# Nanobody design against a carboxymuconolactone decarboxylase-like protein

The target is a bacterial carboxymuconolactone decarboxylase-like domain-containing protein.

Target sequence: MKKKSGLPFSYNRFQEEFPEIEKQYDQLARKCHASGPLNEKTRRLIKLGMAIGSNSEGAIKSHTRRALALGITPKEIRHAVLLGLTTIGFPKMVAALNWAHEALEEGPIKHQRGD

Starting nanobody, numbered sequentially along the chain: QVQLVESGGGLVQAGDSLRLSCAASGRIDSRYAMAWFRQAPGKEREFVAAIYLRGGNTYYADSVRGRFTISKDNAKNTVNLRMNSLKSEDTAIYYCAARLARLYDGTDPRDPNLYWGQGTQVTVSS

In silico complex, binder last:
Amino acid sequence: MKKKSGLPFSYNRFQEEFPEIEKQYDQLARKCHASGPLNEKTRRLIKLGMAIGSNSEGAIKSHTRRALALGITPKEIRHAVLLGLTTIGFPKMVAALNWAHEALEEGPIKHQRGD
Amino acid sequence: QVQLVESGGGLVQAGDSLRLSCAASGRIDSRYAMAWFRQAPGKEREFVAAIYLRGGNTYYADSVRGRFTISKDNAKNTVNLRMNSLKSEDTAIYYCAARLARLYDGTDPRDPNLYWGQGTQVTVSS
Repeated sequence: MKKKSGLPFSYNRFQEEFPEIEKQYDQLARKCHASGPLNEKTRRLIKLGMAIGSNSEGAIKSHTRRALALGITPKEIRHAVLLGLTTIGFPKMVAALNWAHEALEEGPIKHQRGD
Repeated sequence: QVQLVESGGGLVQAGDSLRLSCAASGRIDSRYAMAWFRQAPGKEREFVAAIYLRGGNTYYADSVRGRFTISKDNAKNTVNLRMNSLKSEDTAIYYCAARLARLYDGTDPRDPNLYWGQGTQVTVSS
């Protein structure tokens, strides 16, 4: 399946099967981003940290590529992953690091979404 | 043993187009990002454009966005920079650079682990 959007395969399937729900979800995510004082780089790093904490391959890859598109560097992304060592443990941190590296090799996402 | 060789530099008039090429040898493969930097006389080396070899994703310095296009030719293991609408301020030595993408810090020319070519001169006259 193609990777044009840079979103996880399961998210693209969700969008295809439940387009109106996905539309409302995307709009809610945009409202969450707009409802407080944090700047965009800060919000993106927080979202990446949440993905790392959840240890979700799709989320880690997606948010890594979104961070790159905003000018967040690979060094900053690797640092965000490393911060997980003392929260999620070494095996999970290494898994997150490997997934982030795969996303870094793909490069920045071309089209941003609300979340 | 990574080697990068730039070609295609020269003297052109403002408004003209020029194509630079960077031939990569050694172990440059899809794990790498490749970039162009430039250095004008008396100035520090600055970022121009980059391409991630696995995904083909590109990005550009603001000063060249819309005028320059970076692309890859996997068959020839080269990265090209097509420069349109050249201005006198584009005059510089253009350098090709490469780094493993997972370690590539983007726009910073001071990364000691970047592989560098020898550079090719581009001169844009009025």

All structures and binding effects here are computed estimates, and none has been measured.

## Round 1

Suppose the binder's Arg54, in CDR2, is changed to Ser. What happens to predicted binding?

It decreases sharply. Arg54 lies against the target's helical Glu105 and Glu106 and forms a salt bridge with Glu105. Serine has neither the reach nor the positive charge to do this, which probably explains why the variant cannot be placed reliably on the target.

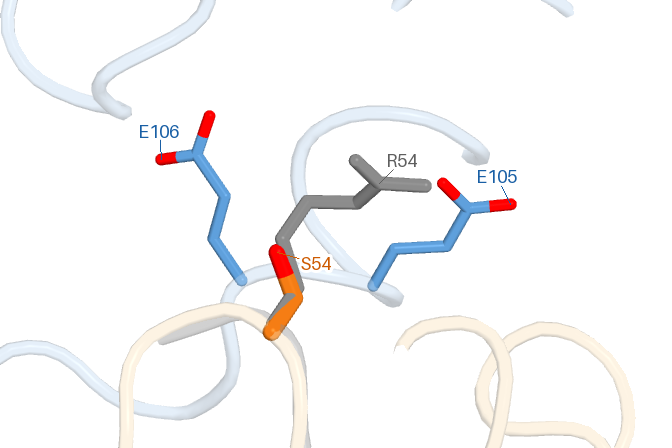
Arg54 to Ser beside the target's Glu105 and Glu106, with the old side chain gray, the new one orange and target residues blue. In every panel, a dashed line is a polar contact in that particular model; the text follows the consensus of the predictions, so the two can differ.

## Round 2

For predicted binding, is Ala101 to Gln in the binder's CDR3 an upgrade or a downgrade?

A large downgrade. Ala101 rests its methyl group against the target's Glu105, whereas the glutamine variant has no dependable binding pose. A longer, polar side chain may simply not fit where the two proteins come so close.

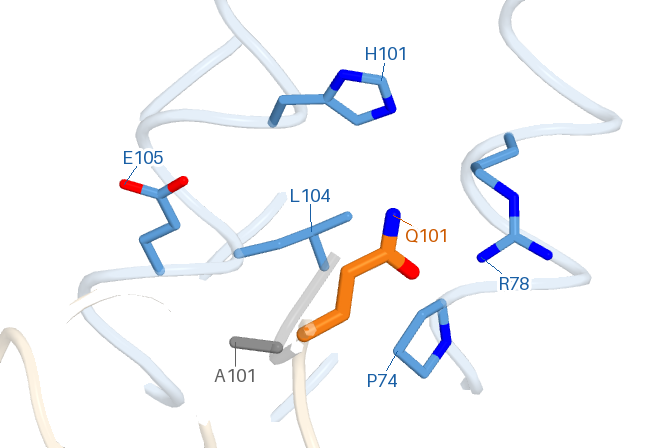
Ala101 to Gln, laid onto the earlier design's pose, near the target's Arg78, His101, Leu104 and Glu105.

## Round 3

Is the binder expected to gain, lose or preserve affinity with Arg54 to Lys and Leu103 to Gln together?

It loses affinity, by this estimate. Arg54 supplied the salt bridge to the target's Glu105, while Leu103, in CDR3, only grazed the target's Arg78. With both replaced, the pose becomes uncertain. Lysine keeps the charge but lacks arginine's flat, hydrogen-bonding tip, and glutamine makes position 103 polar. This round cannot separate their effects.

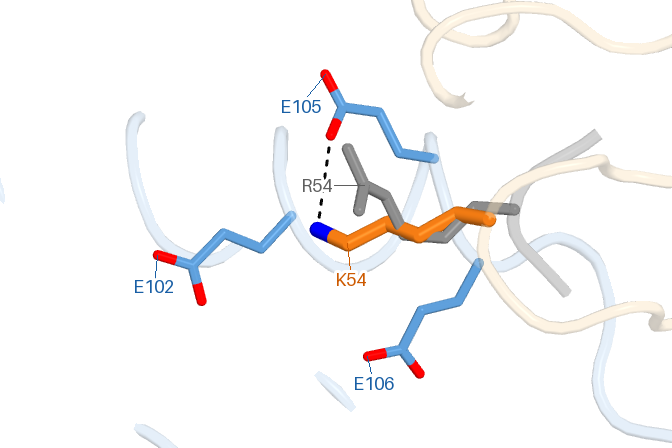
Arg54 to Lys near the target's Glu102, Glu105 and Glu106.

## Round 4

Which label fits the predicted effect of Arg31 to Phe in the binder's CDR1: beneficial, detrimental or neutral?

Detrimental, and strongly so. Arg31 leans on the target's Glu105, and after the mutation no convincing pose emerges. Phenylalanine offers a carboxylate neither a positive charge nor a hydrogen bond donor, so it is plausibly a poor neighbor for this glutamate.

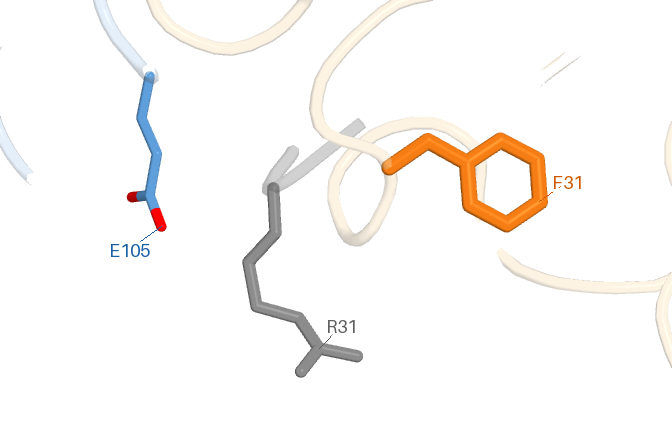
Arg31 to Phe, laid onto the earlier design's pose, beside the target's Glu105.

## Round 5

With Asp105 to Ser in CDR3, is the binder predicted to be stronger than the best design so far?

Yes, much stronger. The binder's Asp105 only brushed the target's Thr73, Pro74 and Lys75, and serine just brushes Pro74. The new contacts appear in CDR2, where Tyr59 now hydrogen bonds to the backbone of the target's Pro108 and lies against Lys110.

Removing a negative charge may help the nanobody settle onto a site rich in glutamate, although the local contacts do not establish this. Ser105 is carried forward.

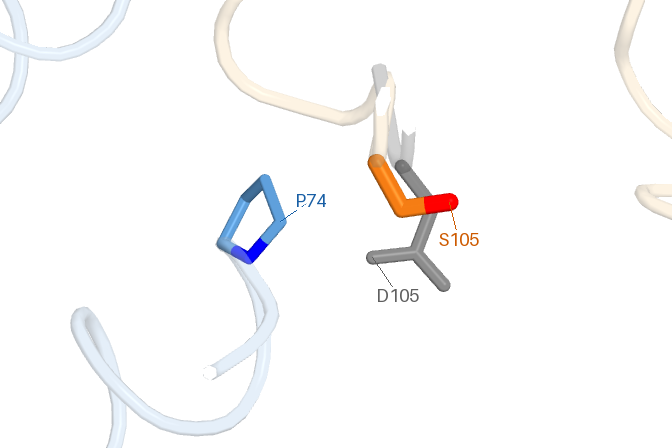
Asp105 to Ser near the target's Pro74, with the old binder laid onto the new pose.

## Round 6

If Arg54 to Tyr is introduced into the binder, what happens to predicted binding?

It falls steeply. Tyrosine still lies against the target's Glu105 and Glu106, but the salt bridge is gone. Covering these acidic residues with a large side chain appears to be no substitute for pairing with them as arginine does.

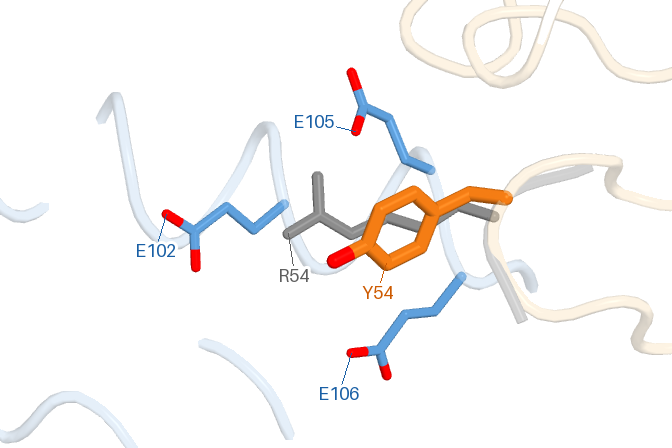
Arg54 to Tyr beside the target's Glu102, Glu105 and Glu106.

## Round 7

Is Ser30 to Lys in the binder's CDR1 a predicted upgrade or downgrade?

Neither; it is a sideways move. Serine and lysine both make only glancing contact with the target's Glu105. No salt bridge forms, suggesting that a positive charge adds little when it is merely near an acidic residue. The best design so far keeps Ser30.

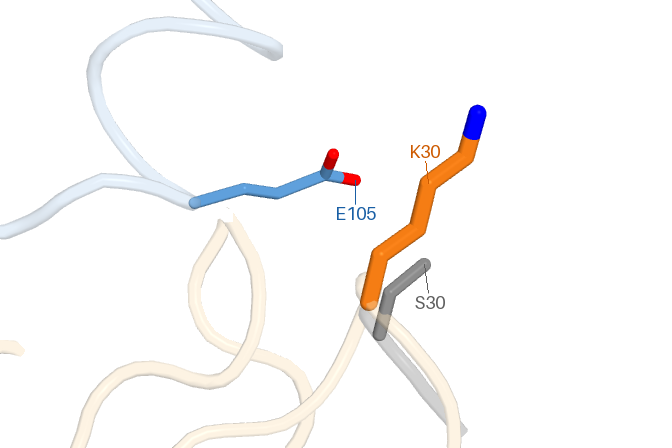
Ser30 to Lys near the target's Glu105.

## Round 8

Taken together, are the binder mutations Ala101 to Ile and Arg102 to Gly expected to strengthen, weaken or preserve binding?

They weaken it greatly, by this estimate. Ala101 sat against the target's Glu105, while Arg102 touched the target's His101 and hydrogen bonded through its backbone to Arg78. The variant has no trustworthy pose. Branched isoleucine could crowd the interface, and glycine removes a contacting side chain while loosening CDR3. Either or both could be responsible.

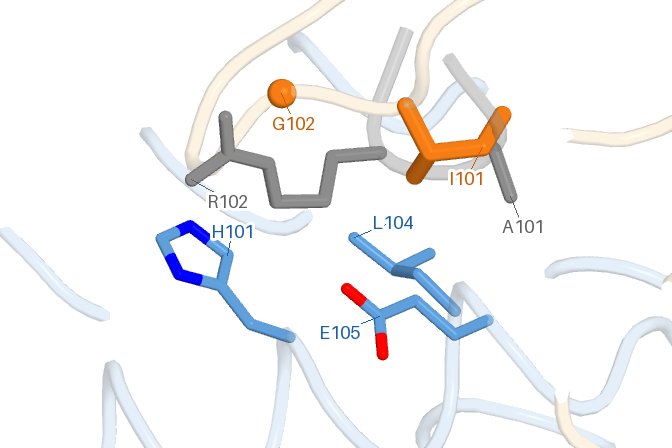
Ala101 to Ile and Arg102 to Gly, laid onto the earlier design's pose, near the target's His101, Leu104 and Glu105.

## Round 9

Now that the binder carries Ser105, is Arg54 to Ser predicted to be beneficial, detrimental or neutral?

Heavily detrimental, as in round 1. Arginine's contacts with the target's Glu105 and Glu106, including the salt bridge, again give way to an unresolved pose. The gain from Ser105 apparently does not make this anchor dispensable.

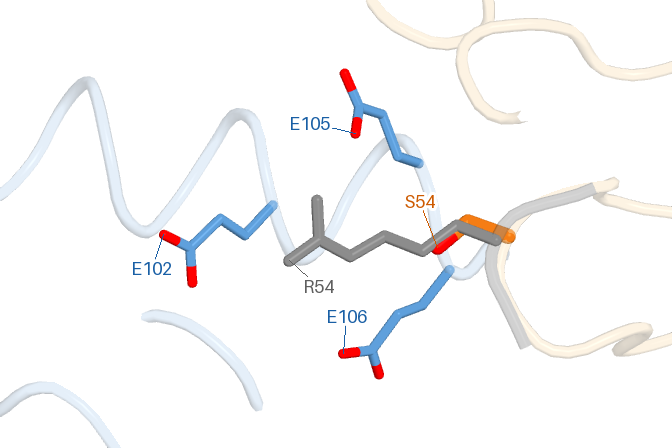
Arg54 to Ser near the target's Glu102, Glu105 and Glu106.

## Round 10

Does Tyr52 to Met in CDR2 give a stronger predicted binder than the best design so far?

No, a far weaker one. The binder's Tyr52 spans the target's Glu106, Gly107 and Pro108, where a helix runs into a loop. With methionine, the placement is unreliable. A flat aromatic ring suits the exposed backbone of a glycine and the ring of a proline, and a narrow, flexible chain probably cannot cover them as well.

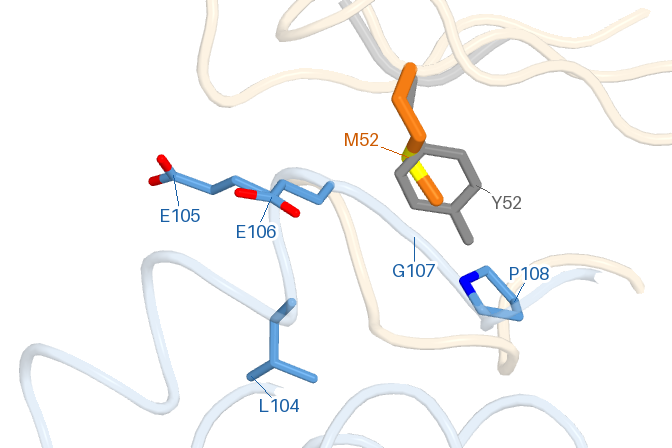
Tyr52 to Met, laid onto the earlier design's pose, along the target's Leu104 to Pro108 stretch.

## Round 11

What happens to predicted binding when the binder's Arg54 is changed to Lys on its own?

It drops a long way. Lysine keeps both the packing against the target's Glu105 and Glu106 and the salt bridge to Glu105, so the contacts alone do not explain the loss. Arginine's broad guanidinium group may engage the carboxylate with better geometry. Together with the serine and tyrosine results, this points to a need for arginine itself.

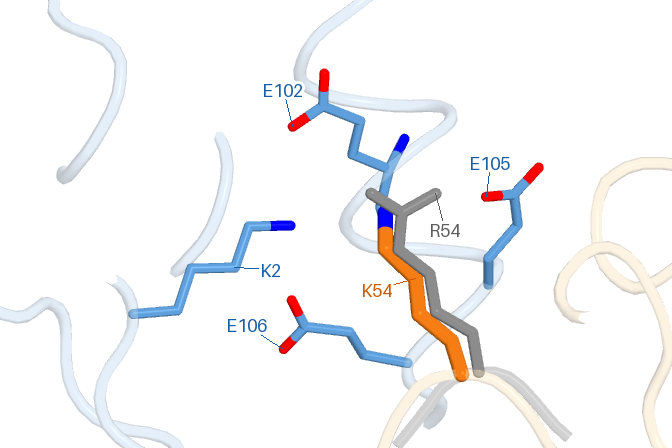
Arg54 to Lys with the target's Lys2, Glu102, Glu105 and Glu106.

## Round 12

Would Ala101 to Pro upgrade or downgrade the binder's predicted affinity?

It is a major downgrade. Alanine fitted against the target's Glu105, but the proline variant finds no well-defined pose. Proline is fairly small, yet it restricts the backbone and removes an amide hydrogen, which could distort CDR3. The position seems to need both a compact side chain and an ordinary backbone.

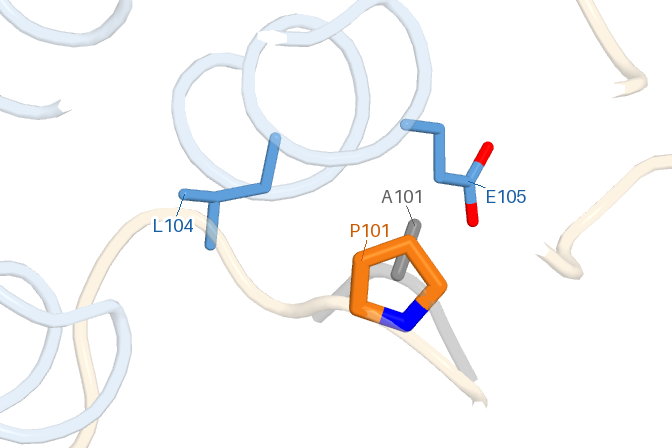
Ala101 to Pro, laid onto the earlier design's pose, beside the target's Leu104 and Glu105.

## Round 13

What is the best estimate for Ser30 to Lys combined with Leu103 to Tyr in the binder: does binding strengthen, weaken or hold?

It strengthens, by this estimate. Leu103 only skimmed the target's Pro74 and Arg78, whereas Tyr103 settles against Arg78, a favorable kind of partner for an aromatic ring. The binder's Arg102 also gains packing and a salt bridge with the target's Glu105.

Lys30, like serine before it, hardly reaches Glu105. Since it made no difference alone in round 7, tyrosine is the likelier source of the gain, though it was not tried by itself. Both mutations are carried forward.

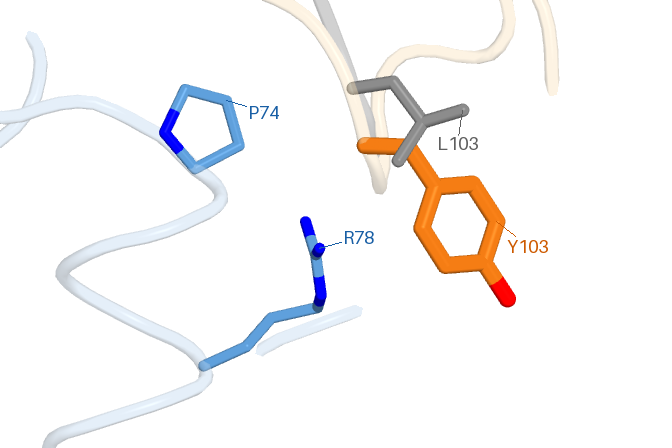
Leu103 to Tyr beside the target's Pro74 and Arg78.

## Round 14

Beneficial, detrimental or neutral: what is the prediction for Arg99 to Ala in the binder's CDR3?

Beneficial. Neither arginine nor alanine makes lasting contact with the target here. Elsewhere, the binder's Arg31 loses its packing against the target's Glu105, and Arg102 loses its backbone hydrogen bond to Arg78. These changes do not account for the gain; perhaps the smaller residue lets CDR3 adopt a more suitable shape. Ala99 is carried forward.

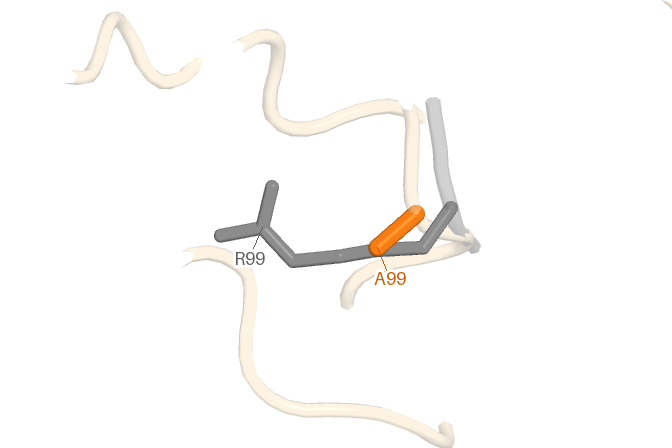
Arg99 to Ala, with no target residue close enough to be drawn.

## Round 15

Is the binder with Tyr59 to Arg in CDR2 predicted to be stronger than the best design so far?

No, much weaker. Tyr59 covers the target's Gly107, Pro108 and Lys110 and hydrogen bonds to the Pro108 backbone. Arginine retains only the packing against Pro108. It probably fits this loop less well than a ring does, and its charge may be unwelcome near Lys110.

The binder's Tyr52 and Arg102 also stop packing against the target's Glu105. The Arg31 and Arg102 contacts lost in round 14 return, but evidently do not compensate.

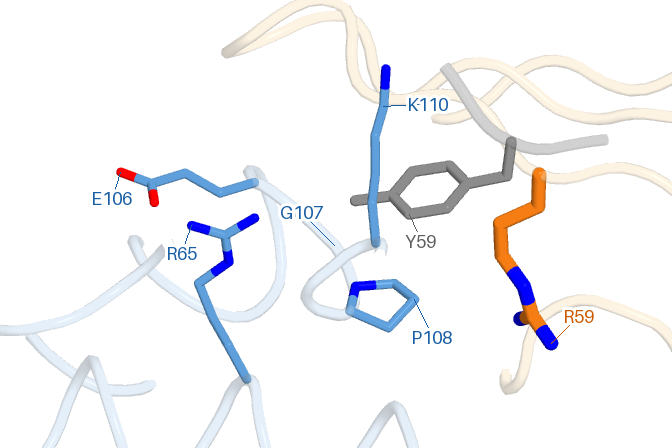
Tyr59 to Arg near the target's Arg65, Glu106, Gly107, Pro108 and Lys110.

## Round 16

Suppose the binder receives both Arg31 to His and Tyr52 to Phe. What happens to predicted binding?

It stays about the same. Arg31 was only grazing the target's Glu105, while histidine presses against it and forms a hydrogen bond. Phe52 covers the same target stretch as tyrosine, Glu105 through Pro108, and the binder's Arg102 loses its packing against Glu105.

The result suggests that the ring at position 52 matters more than its hydroxyl, and that position 31 accepts a ring able to hydrogen bond. Opposing effects could be cancelling, however. Neither mutation is kept.

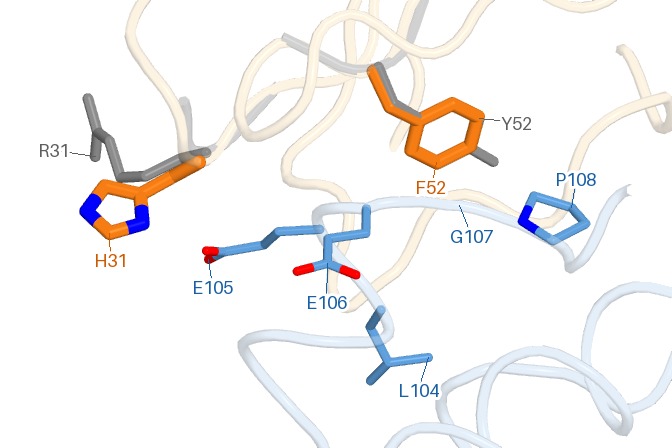
Arg31 to His and Tyr52 to Phe along the target's Leu104 to Pro108 stretch.

## The best design and what the target wants

The best design overall comes from round 14 and carries Ser30 to Lys, Arg99 to Ala, Leu103 to Tyr and Asp105 to Ser. Its predicted binding is far better than that of the starting nanobody, and its interface is modelled with confidence.

Final sequence: QVQLVESGGGLVQAGDSLRLSCAASGRIDKRYAMAWFRQAPGKEREFVAAIYLRGGNTYYADSVRGRFTISKDNAKNTVNLRMNSLKSEDTAIYYCAAALARYYSGTDPRDPNLYWGQGTQVTVSS

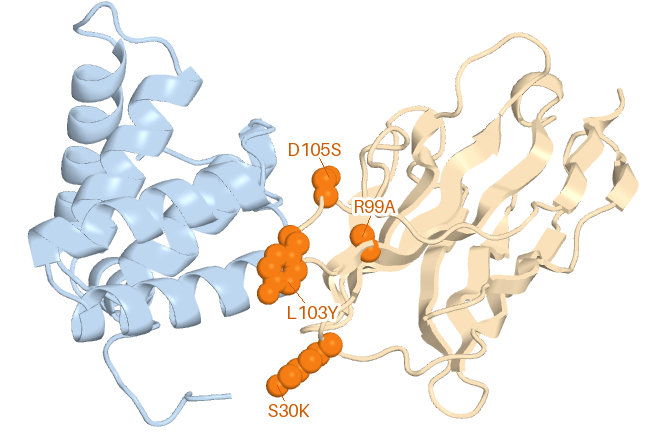
The whole final complex, with the target pale blue, the binder pale orange and side chains that differ from the start as orange spheres.

The predictions favor a binder built around the target's Glu105. Arginines at binder positions 54 and 102 form salt bridges with it, and a small alanine at 101 fits against it. Arg54 also contacts the target's Glu102 and Glu106, while the binder's Arg102 reaches His101.

Beside this acidic patch, aromatic rings are favored: the binder's Tyr52 over the target's Glu105 to Pro108, Tyr59 over Gly107, Pro108 and Lys110, and Tyr103 against Arg78. CDR2 adds hydrogen bonds from Asn57 to the target's Glu106 backbone, from Tyr59 to the Pro108 backbone, and from the backbone of Thr58 to Lys110. In CDR3, the predictions prefer serine to aspartate at 105 and alanine to arginine at 99, although neither position makes much contact.

They argue against replacing the binder's Arg54, even with lysine, putting a bulky residue or proline at 101, giving up the rings at 52 and 59, or placing phenylalanine at 31. Extra positive charge is no general remedy and appears to help only where shape and reach let it pair with the target's glutamates.